Interviewer: What is the target?

Designer: It is DDW79_02590, a UPF0102 protein from Chloroflexota, or possibly one domain of it. The binder is a 68-residue miniprotein.

Interviewer: These are the starting sequences.

Target: MGTKKQELGRWGEQVASDYLSQKGYEIIGRNIQTPHGEIDILASLEQTLIFIEVKTRTNTLYGDPENSITSRKLIHMEESAGYYIQNTEYTGTWQCDVIAILKLATKPHEIVHFENVIS

Binder: QRLAVTIDIDGRIPLRAAADLRDEDGDPSPSGLSPELRAFFRQVLREAKEHGASDAVLDEIRDFFRSR

Folding the sequences together gives this model.
Amino acid sequence: MGTKKQELGRWGEQVASDYLSQKGYEIIGRNIQTPHGEIDILASLEQTLIFIEVKTRTNTLYGDPENSITSRKLIHMEESAGYYIQNTEYTGTWQCDVIAILKLATKPHEIVHFENVIS
Amino acid sequence: QRLAVTIDIDGRIPLRAAADLRDEDGDPSPSGLSPELRAFFRQVLREAKEHGASDAVLDEIRDFFRSR
Repeated sequence: MGTKKQELGRWGEQVASDYLSQKGYEIIGRNIQTPHGEIDILASLEQTLIFIEVKTRTNTLYGDPENSITSRKLIHMEESAGYYIQNTEYTGTWQCDVIAILKLATKPHEIVHFENVIS
Repeated sequence: QRLAVTIDIDGRIPLRAAADLRDEDGDPSPSGLSPELRAFFRQVLREAKEHGASDAVLDEIRDFFRSR
């Protein structure tokens, strides 16, 4: 049994996976381990490989540092994507995305999807 | 670089805003300034508010662009 934070993260990743599938993405894998960290979701759309970081929030209070997207997190995403691409010898197009899942107490959750966050 | 933000709320038709931004070969810019990125950020915030996005969504958008 995981902690409440771990359970929330797993729920958020499932929500993100379902959202992507509904939008026509093909889910290739989840929780892919690399020396630089974990790729939460790997998907493809229109011959583009998409590396996805999922973050999940349960409150509206601004300023929780653990939930912020930082330059360091973006660098780690890029390093993990790079490792995967090199290791599989992938030569096609690719991008990195972030999906934020906002869990609300009495309303349906909200999704913000930031596409192509590393350039 | 093509940047896009999609906001999906409670089965509504998702709001999507996108822009082609001129970054120098994927470099996030040594100057730290991007008038085009700031304009896109303002557009995304304005449209999110008009779409009825919660304060949580607006904060997430602000955090994302602040980290750029």

Where do they meet?

Designer: The binder's first strand pairs with the target's strand from Ile111 to Glu115. Its second helix lies across the target's Leu102, Val112 and Phe114, beside Lys55 and Arg57. All structures and binding changes here are computed predictions, not laboratory measurements.

Interviewer: The first round changes the binder's Ile9 to Met, Pro14 to Lys and Asp59 to Trp. What happens?

Designer: Ile9 rests against the target's Glu110, while Pro14 and Asp59 graze its Lys23 and Arg57. Predicted affinity is far lower. No reliable complex emerges, so the cause cannot be traced.

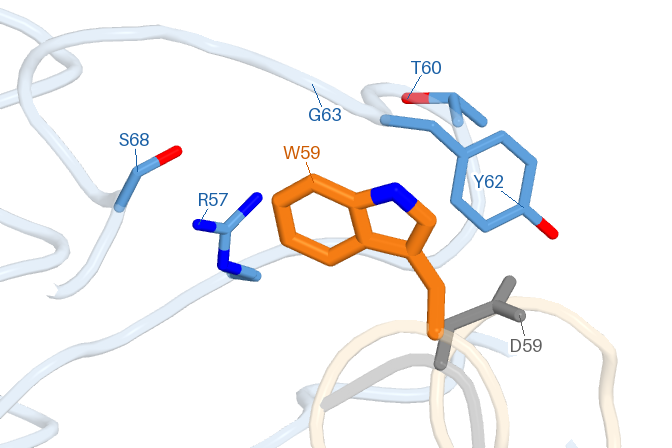
Binder Asp59 to Trp near the target's Arg57 and Tyr62, with the old side chain gray, the new one orange and target residues blue. Only one of the repeated predictions is pictured each time, with dashes for its possible hydrogen bonds; some don't hold up in repeat predictions, and the text doesn't count them.

Interviewer: What about Ala56 to Val, Arg66 to Ala and Ser67 to Ala?

Designer: Ala56 brushes the target's Leu102, Arg66 has no regular partner, and Ser67 hydrogen-bonds to the backbone of the target's Ile69. The variant comes out behind in the prediction. Val56 meets the target's Arg57, Asn59, Leu102 and Leu104, but Ala67 loses the hydrogen bond. That loss, or branched valine's poor fit to a helix, may contribute.

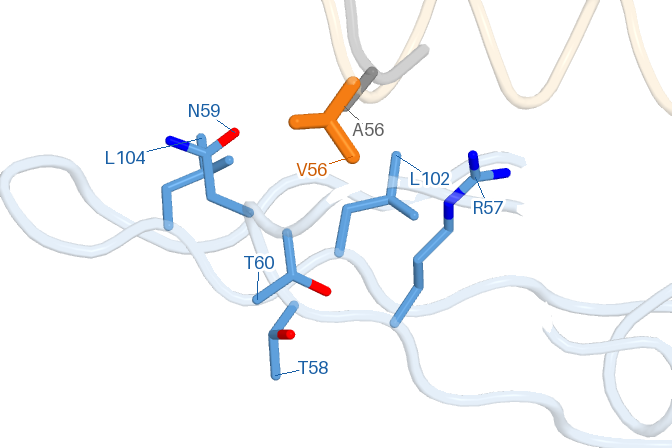
Ala56 to Val, with the target's Arg57, Asn59, Leu102 and Leu104.

Interviewer: And Ser67 to Ala with Pro14 to Val?

Designer: These replace the same hydrogen-bonding serine and the loop proline near the target's Lys23. They are predicted to weaken binding sharply, leaving no dependable pose. Proline may help shape that loop, though it is not changed alone.

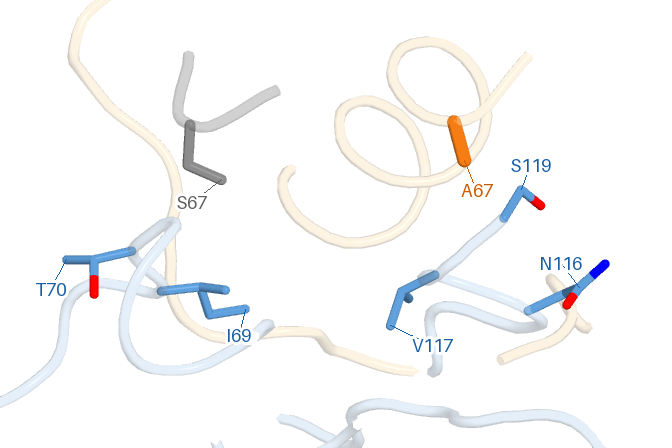
Ser67 to Ala, laid onto the earlier pose, near the target's Ile69 and Thr70.

Interviewer: Next are Ile9 to Arg, Asp27 to Leu and Val57 to His.

Designer: Ile9 contacts the target's Glu110, Asp27 has no partner, and Val57 nestles among the target's Leu102, Glu110 and Val112. The edits are expected to reduce affinity greatly. The pose is uncertain, but a larger, polar histidine could fit that mostly hydrophobic spot badly.

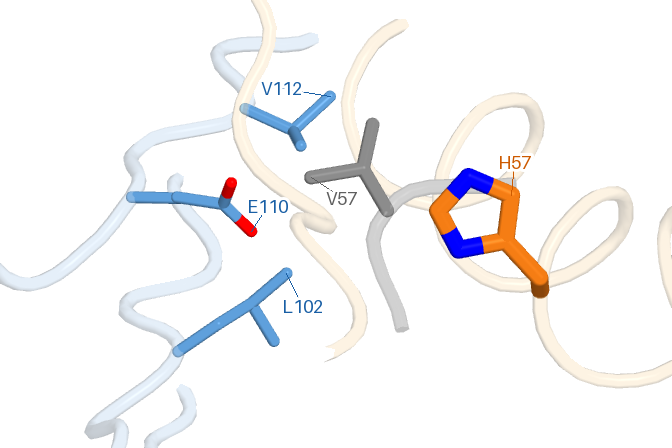
Val57 to His, laid onto the earlier pose, with the target's Leu102, Glu110 and Val112.

Interviewer: How do Ile7 to Val and Asp23 to Leu fare?

Designer: Ile7 skims the target's Ile111 and Val112, and Asp23 makes no lasting contact. The pair is predicted to be neutral. Val7 keeps the light touch, and Leu23 reaches the target's Ser119, apparently to little effect.

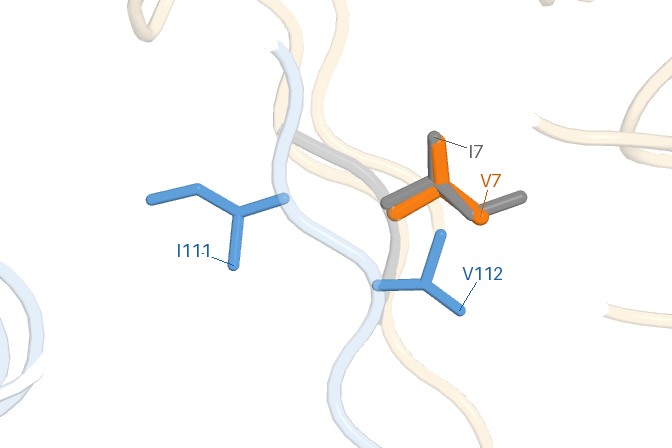
Ile7 to Val beside the target's Ile111 and Val112.

Interviewer: What of Ala4 to Ser, Asp23 to Glu and Arg66 to Lys?

Designer: Only Ala4 engages the target, lying against Glu115 and pairing with its backbone. This variant comes out far behind in the prediction. Ser4 keeps the pairing but loses the packing, and the others remain unengaged. That seems too little to explain so large a drop.

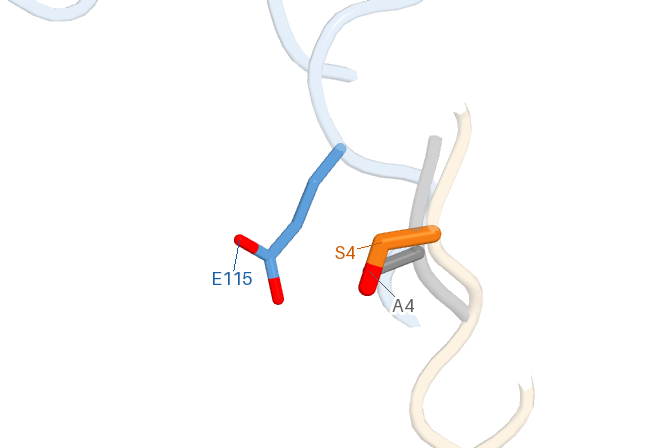
Ala4 to Ser opposite the target's Glu115.

Interviewer: Then come Asp23 to Asn, Asp27 to Gln and Ile61 to Thr.

Designer: Neither aspartate holds the target, and Ile61 only grazes its Val112 and Phe114. Predicted affinity is much lower, with no trustworthy pose. A smaller, more polar threonine might loosen the helix's hydrophobic face.

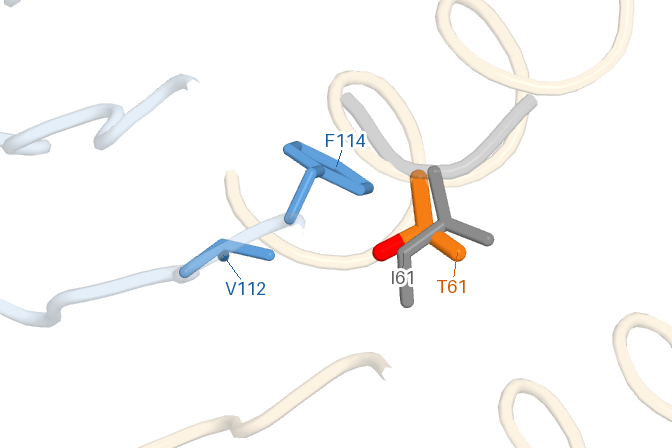
Ile61 to Thr near the target's Val112 and Phe114.

Interviewer: And Thr6 to Ser, Ile9 to Leu and Arg66 to Ala?

Designer: Thr6 pairs with the backbone of the target's His113, Ile9 meets its Glu110, and Arg66 is free. Predicted affinity is about unchanged. Ser6 keeps the pairing and adds a hydrogen bond to the target's Glu115, Leu9 preserves its contact, and Ala66 stays free. Similar side chains seem tolerated at 6 and 9. The baseline is still the starting design.

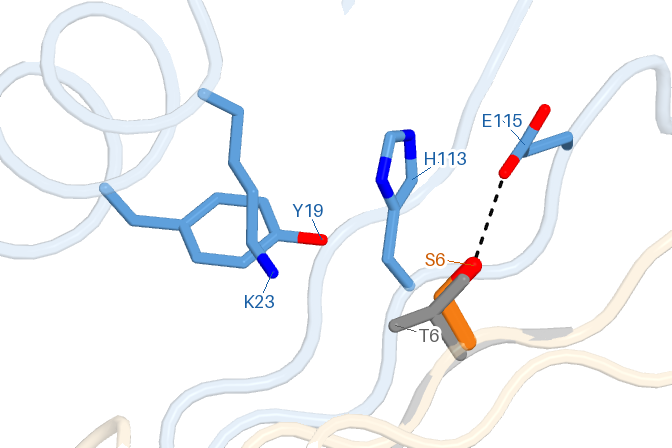
Thr6 to Ser, with the target's His113 and Glu115.

Interviewer: What follows from Ala4 to Tyr, Arg16 to His and Ser54 to Asn?

Designer: Ala4 lies against the target's Glu115, Arg16 forms a salt bridge with it, and Ser54 hydrogen-bonds to the target's Glu110. The set is predicted to be strongly deleterious. Tyr4 retains its contacts, but His16 loses the bridge and Asn54 the hydrogen bond. Giving up these partners for the target's glutamates probably hurts.

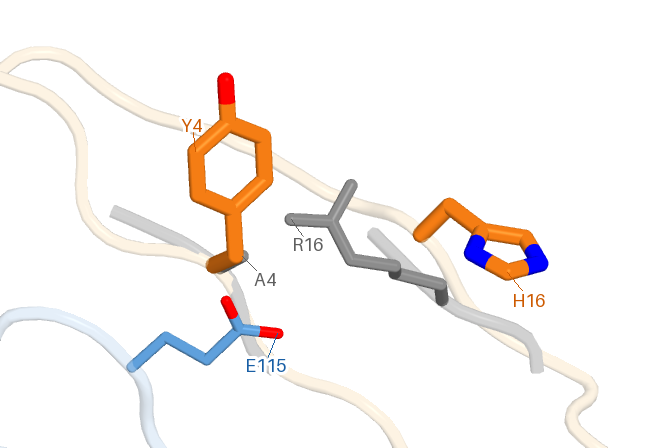
Ala4 to Tyr and Arg16 to His, with the target's Glu115.

Interviewer: How about Asp8 to Leu and Ile13 to Glu?

Designer: Asp8 pairs with the target's Ile111 through the backbone, and Ile13 has no partner. The edits are expected to enhance affinity, and both enter the baseline. Leu8 keeps the pairing and also leans on Ile111, while Glu13 makes no contact. A hydrophobic neighbor likely suits that isoleucine better than a charge does, though Glu13 could help indirectly.

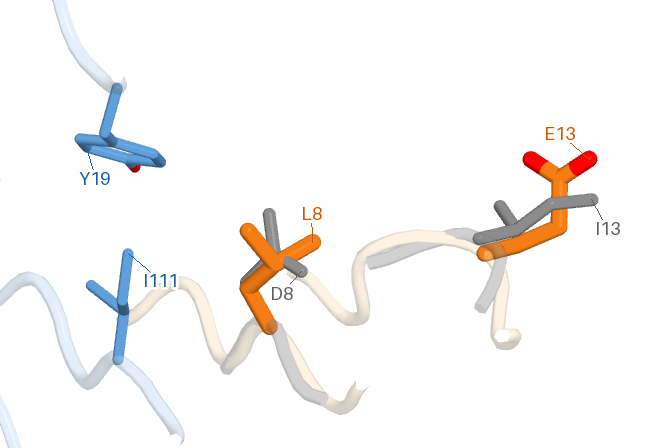
Asp8 to Leu and Ile13 to Glu, with the target's Tyr19 and Ile111.

Interviewer: Now Leu8 to Val, Lys49 to Arg and Ala56 to Gln.

Designer: Leu8 holds the target's Ile111, Lys49 is unengaged, and Ala56 now sits against the target's Leu102. The variant comes out ahead in the prediction and becomes the baseline. Val8 keeps its contacts and adds the target's Tyr19, Gln56 hydrogen-bonds to its Asn59 and meets Leu104, and Arg49 stays free. Valine suits strands, and glutamine offers a polar tip in a helix, so either may help.

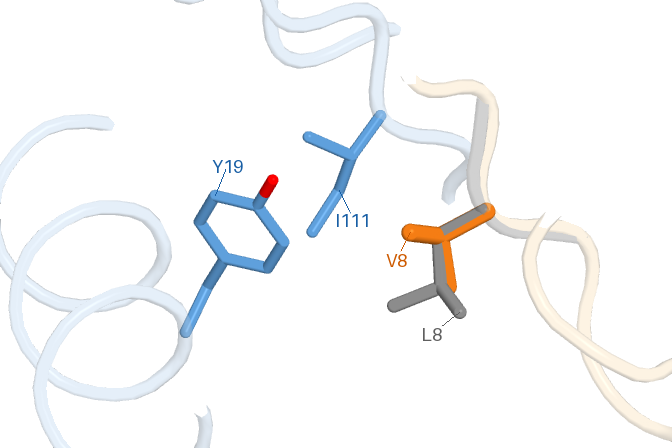
Leu8 to Val beside the target's Tyr19 and Ile111.

Interviewer: What do Ala4 to Thr and Phe64 to Val do?

Designer: Ala4 faces the target's Glu115, and Phe64 covers its Phe114 and Val117. Together they are predicted to weaken binding severely. Thr4 keeps its contacts, but Val64 reaches only Phe114, and Gln56 slips off the target's Leu104. Valine is probably too small to replace the ring.

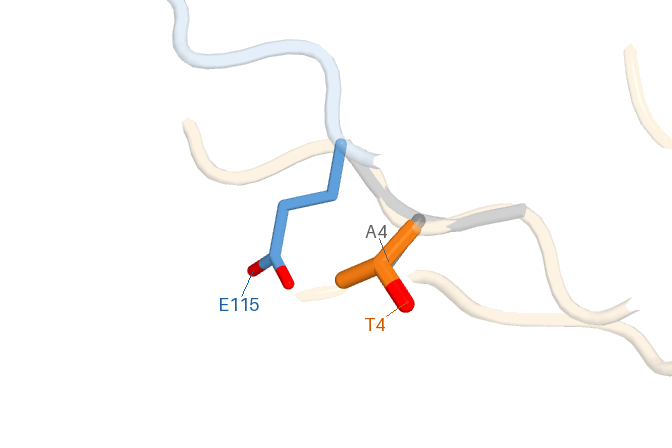
Ala4 to Thr opposite the target's Glu115.

Interviewer: And Thr6 to Ser, Ser67 to Ala and Arg68 to Met?

Designer: Thr6 pairs with the target's His113, Ser67 now just brushes its Ile69 to Ser71, and Arg68 contacts and hydrogen-bonds to its Val117. The predicted effect is neutral, so the baseline stays. Ser6 keeps the pairing, Ala67 meets Ile69 and bonds to Ser71 through its backbone, and Met68 only skims Val117. Gains and losses may cancel.

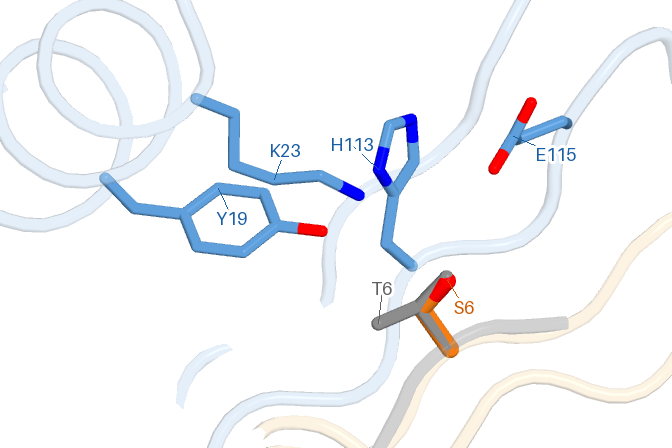
Thr6 to Ser near the target's His113 and Glu115.

Interviewer: What about Ala4 to Thr, Ala18 to Ser and Arg68 to Met?

Designer: Ala4 and Arg68 hold the target's Glu115 and Val117, while Ala18 has no partner. Predicted affinity is higher, and all three are carried forward. Thr4 keeps its contacts, Ser18 is unengaged, and Met68 loosens its hold. The binder's Gln1 bonds to the target's Asn116, and Leu3 meets Val117. Threonine may steady the strand, but no edit is isolated. Its presence here points to Val64 as the earlier problem.

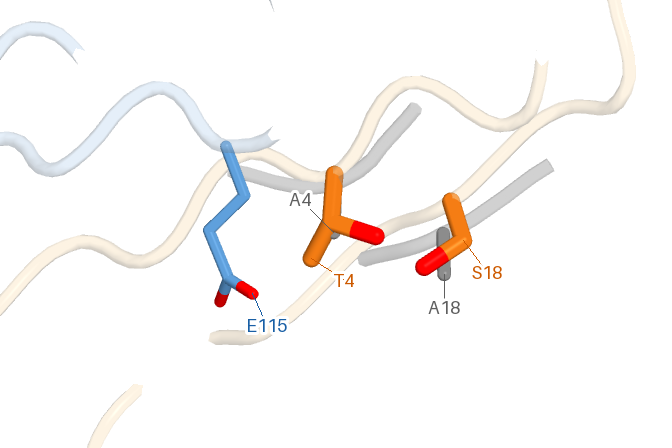
Ala4 to Thr and Ala18 to Ser, with the target's Glu115.

Interviewer: Next are Thr6 to Ser, Asp63 to Glu and Phe64 to Val.

Designer: Thr6 pairs with the target's His113, Asp63 forms a salt bridge with its Arg57, and Phe64 spans its Phe114 and Val117. The variant falls far behind in the prediction. Ser6 stays paired, and Glu63 adds the target's Lys55, Ser68 and Ile69, but Val64 again misses Val117. Extra polar contacts apparently cannot make up for the ring.

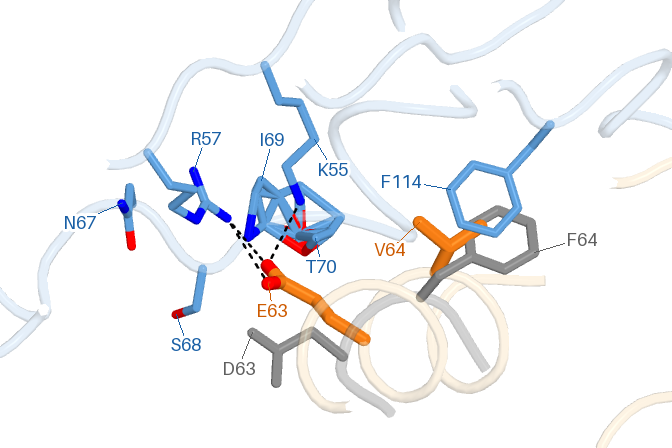
Asp63 to Glu and Phe64 to Val, with the target's Lys55, Arg57 and Phe114.

Interviewer: And Thr4 to His, Ile9 to Glu and Phe64 to Ile?

Designer: The old residues rest against the target's Glu115, Glu110 and Phe114, respectively. The edits are expected to reduce affinity steeply, and no credible pose remains. Glu9 could repel Glu110, and the ring at 64 is gone again.

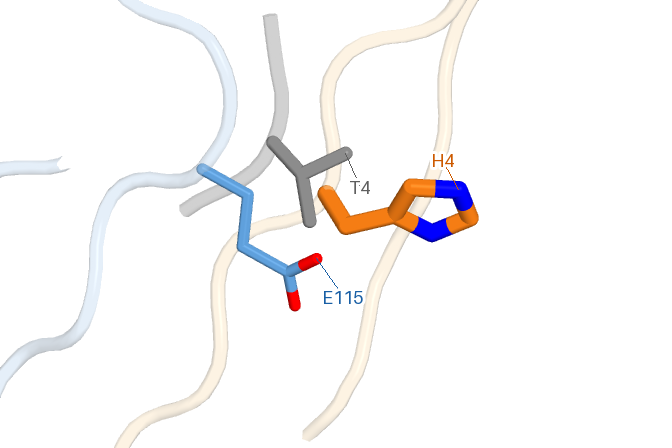
Thr4 to His opposite the target's Glu115.

Interviewer: What happens with Ile9 to Val and Glu60 to Gln?

Designer: Ile9 touches the target's Glu110. Glu60 lies against its Lys55, Ala100 and Phe114, with salt bridges to Lys55 and Arg57. The pair is predicted to be deleterious. Val9 keeps its contact, but Gln60 merely rests against Arg57, so the lost charge is the likelier cause.

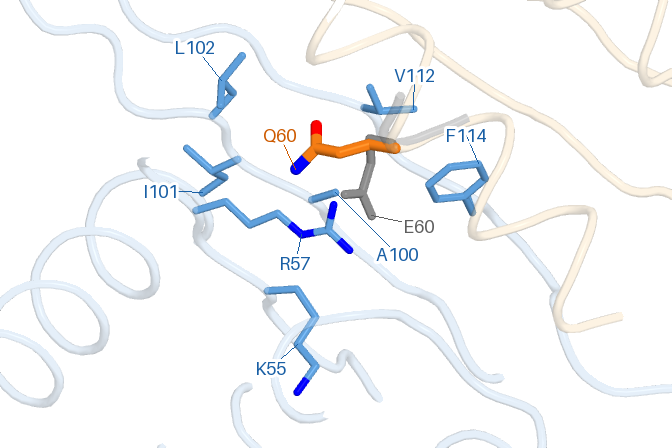
Glu60 to Gln, with the target's Lys55, Arg57, Ala100 and Phe114.

Interviewer: Which design leads overall?

Designer: The baseline carrying Thr4, Val8, Glu13, Ser18, Arg49, Gln56 and Met68. Its predicted affinity is far higher than the start's, and its interface is modelled with confidence.

Final binder: QRLTVTIVIDGREPLRASADLRDEDGDPSPSGLSPELRAFFRQVLREAREHGASDQVLDEIRDFFRSM

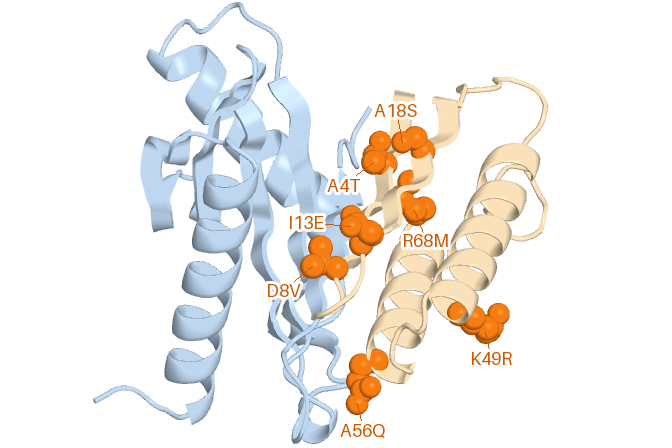
The final complex, target pale blue and binder pale orange, with side chains that differ from the start as orange spheres.

Interviewer: So what does this target want from a binder?

Designer: The predictions favor a strand paired with the target's Ile111 to Glu115, with threonine at binder position 4, a hydrophobic residue such as valine at 8, and isoleucine or leucine at 9. On the helix, they favor Val57 and Phe64 over the hydrophobic patch, Gln56 reaching the target's Asn59, and a negative charge at 60 facing its Lys55 and Arg57. Arg16 and Ser54 suit the target's Glu115 and Glu110.

They disfavor shrinking Phe64, neutralizing Glu60, placing a charge at 9, and replacing Pro14 or Arg16. Because edits always come in groups, each preference is an inference.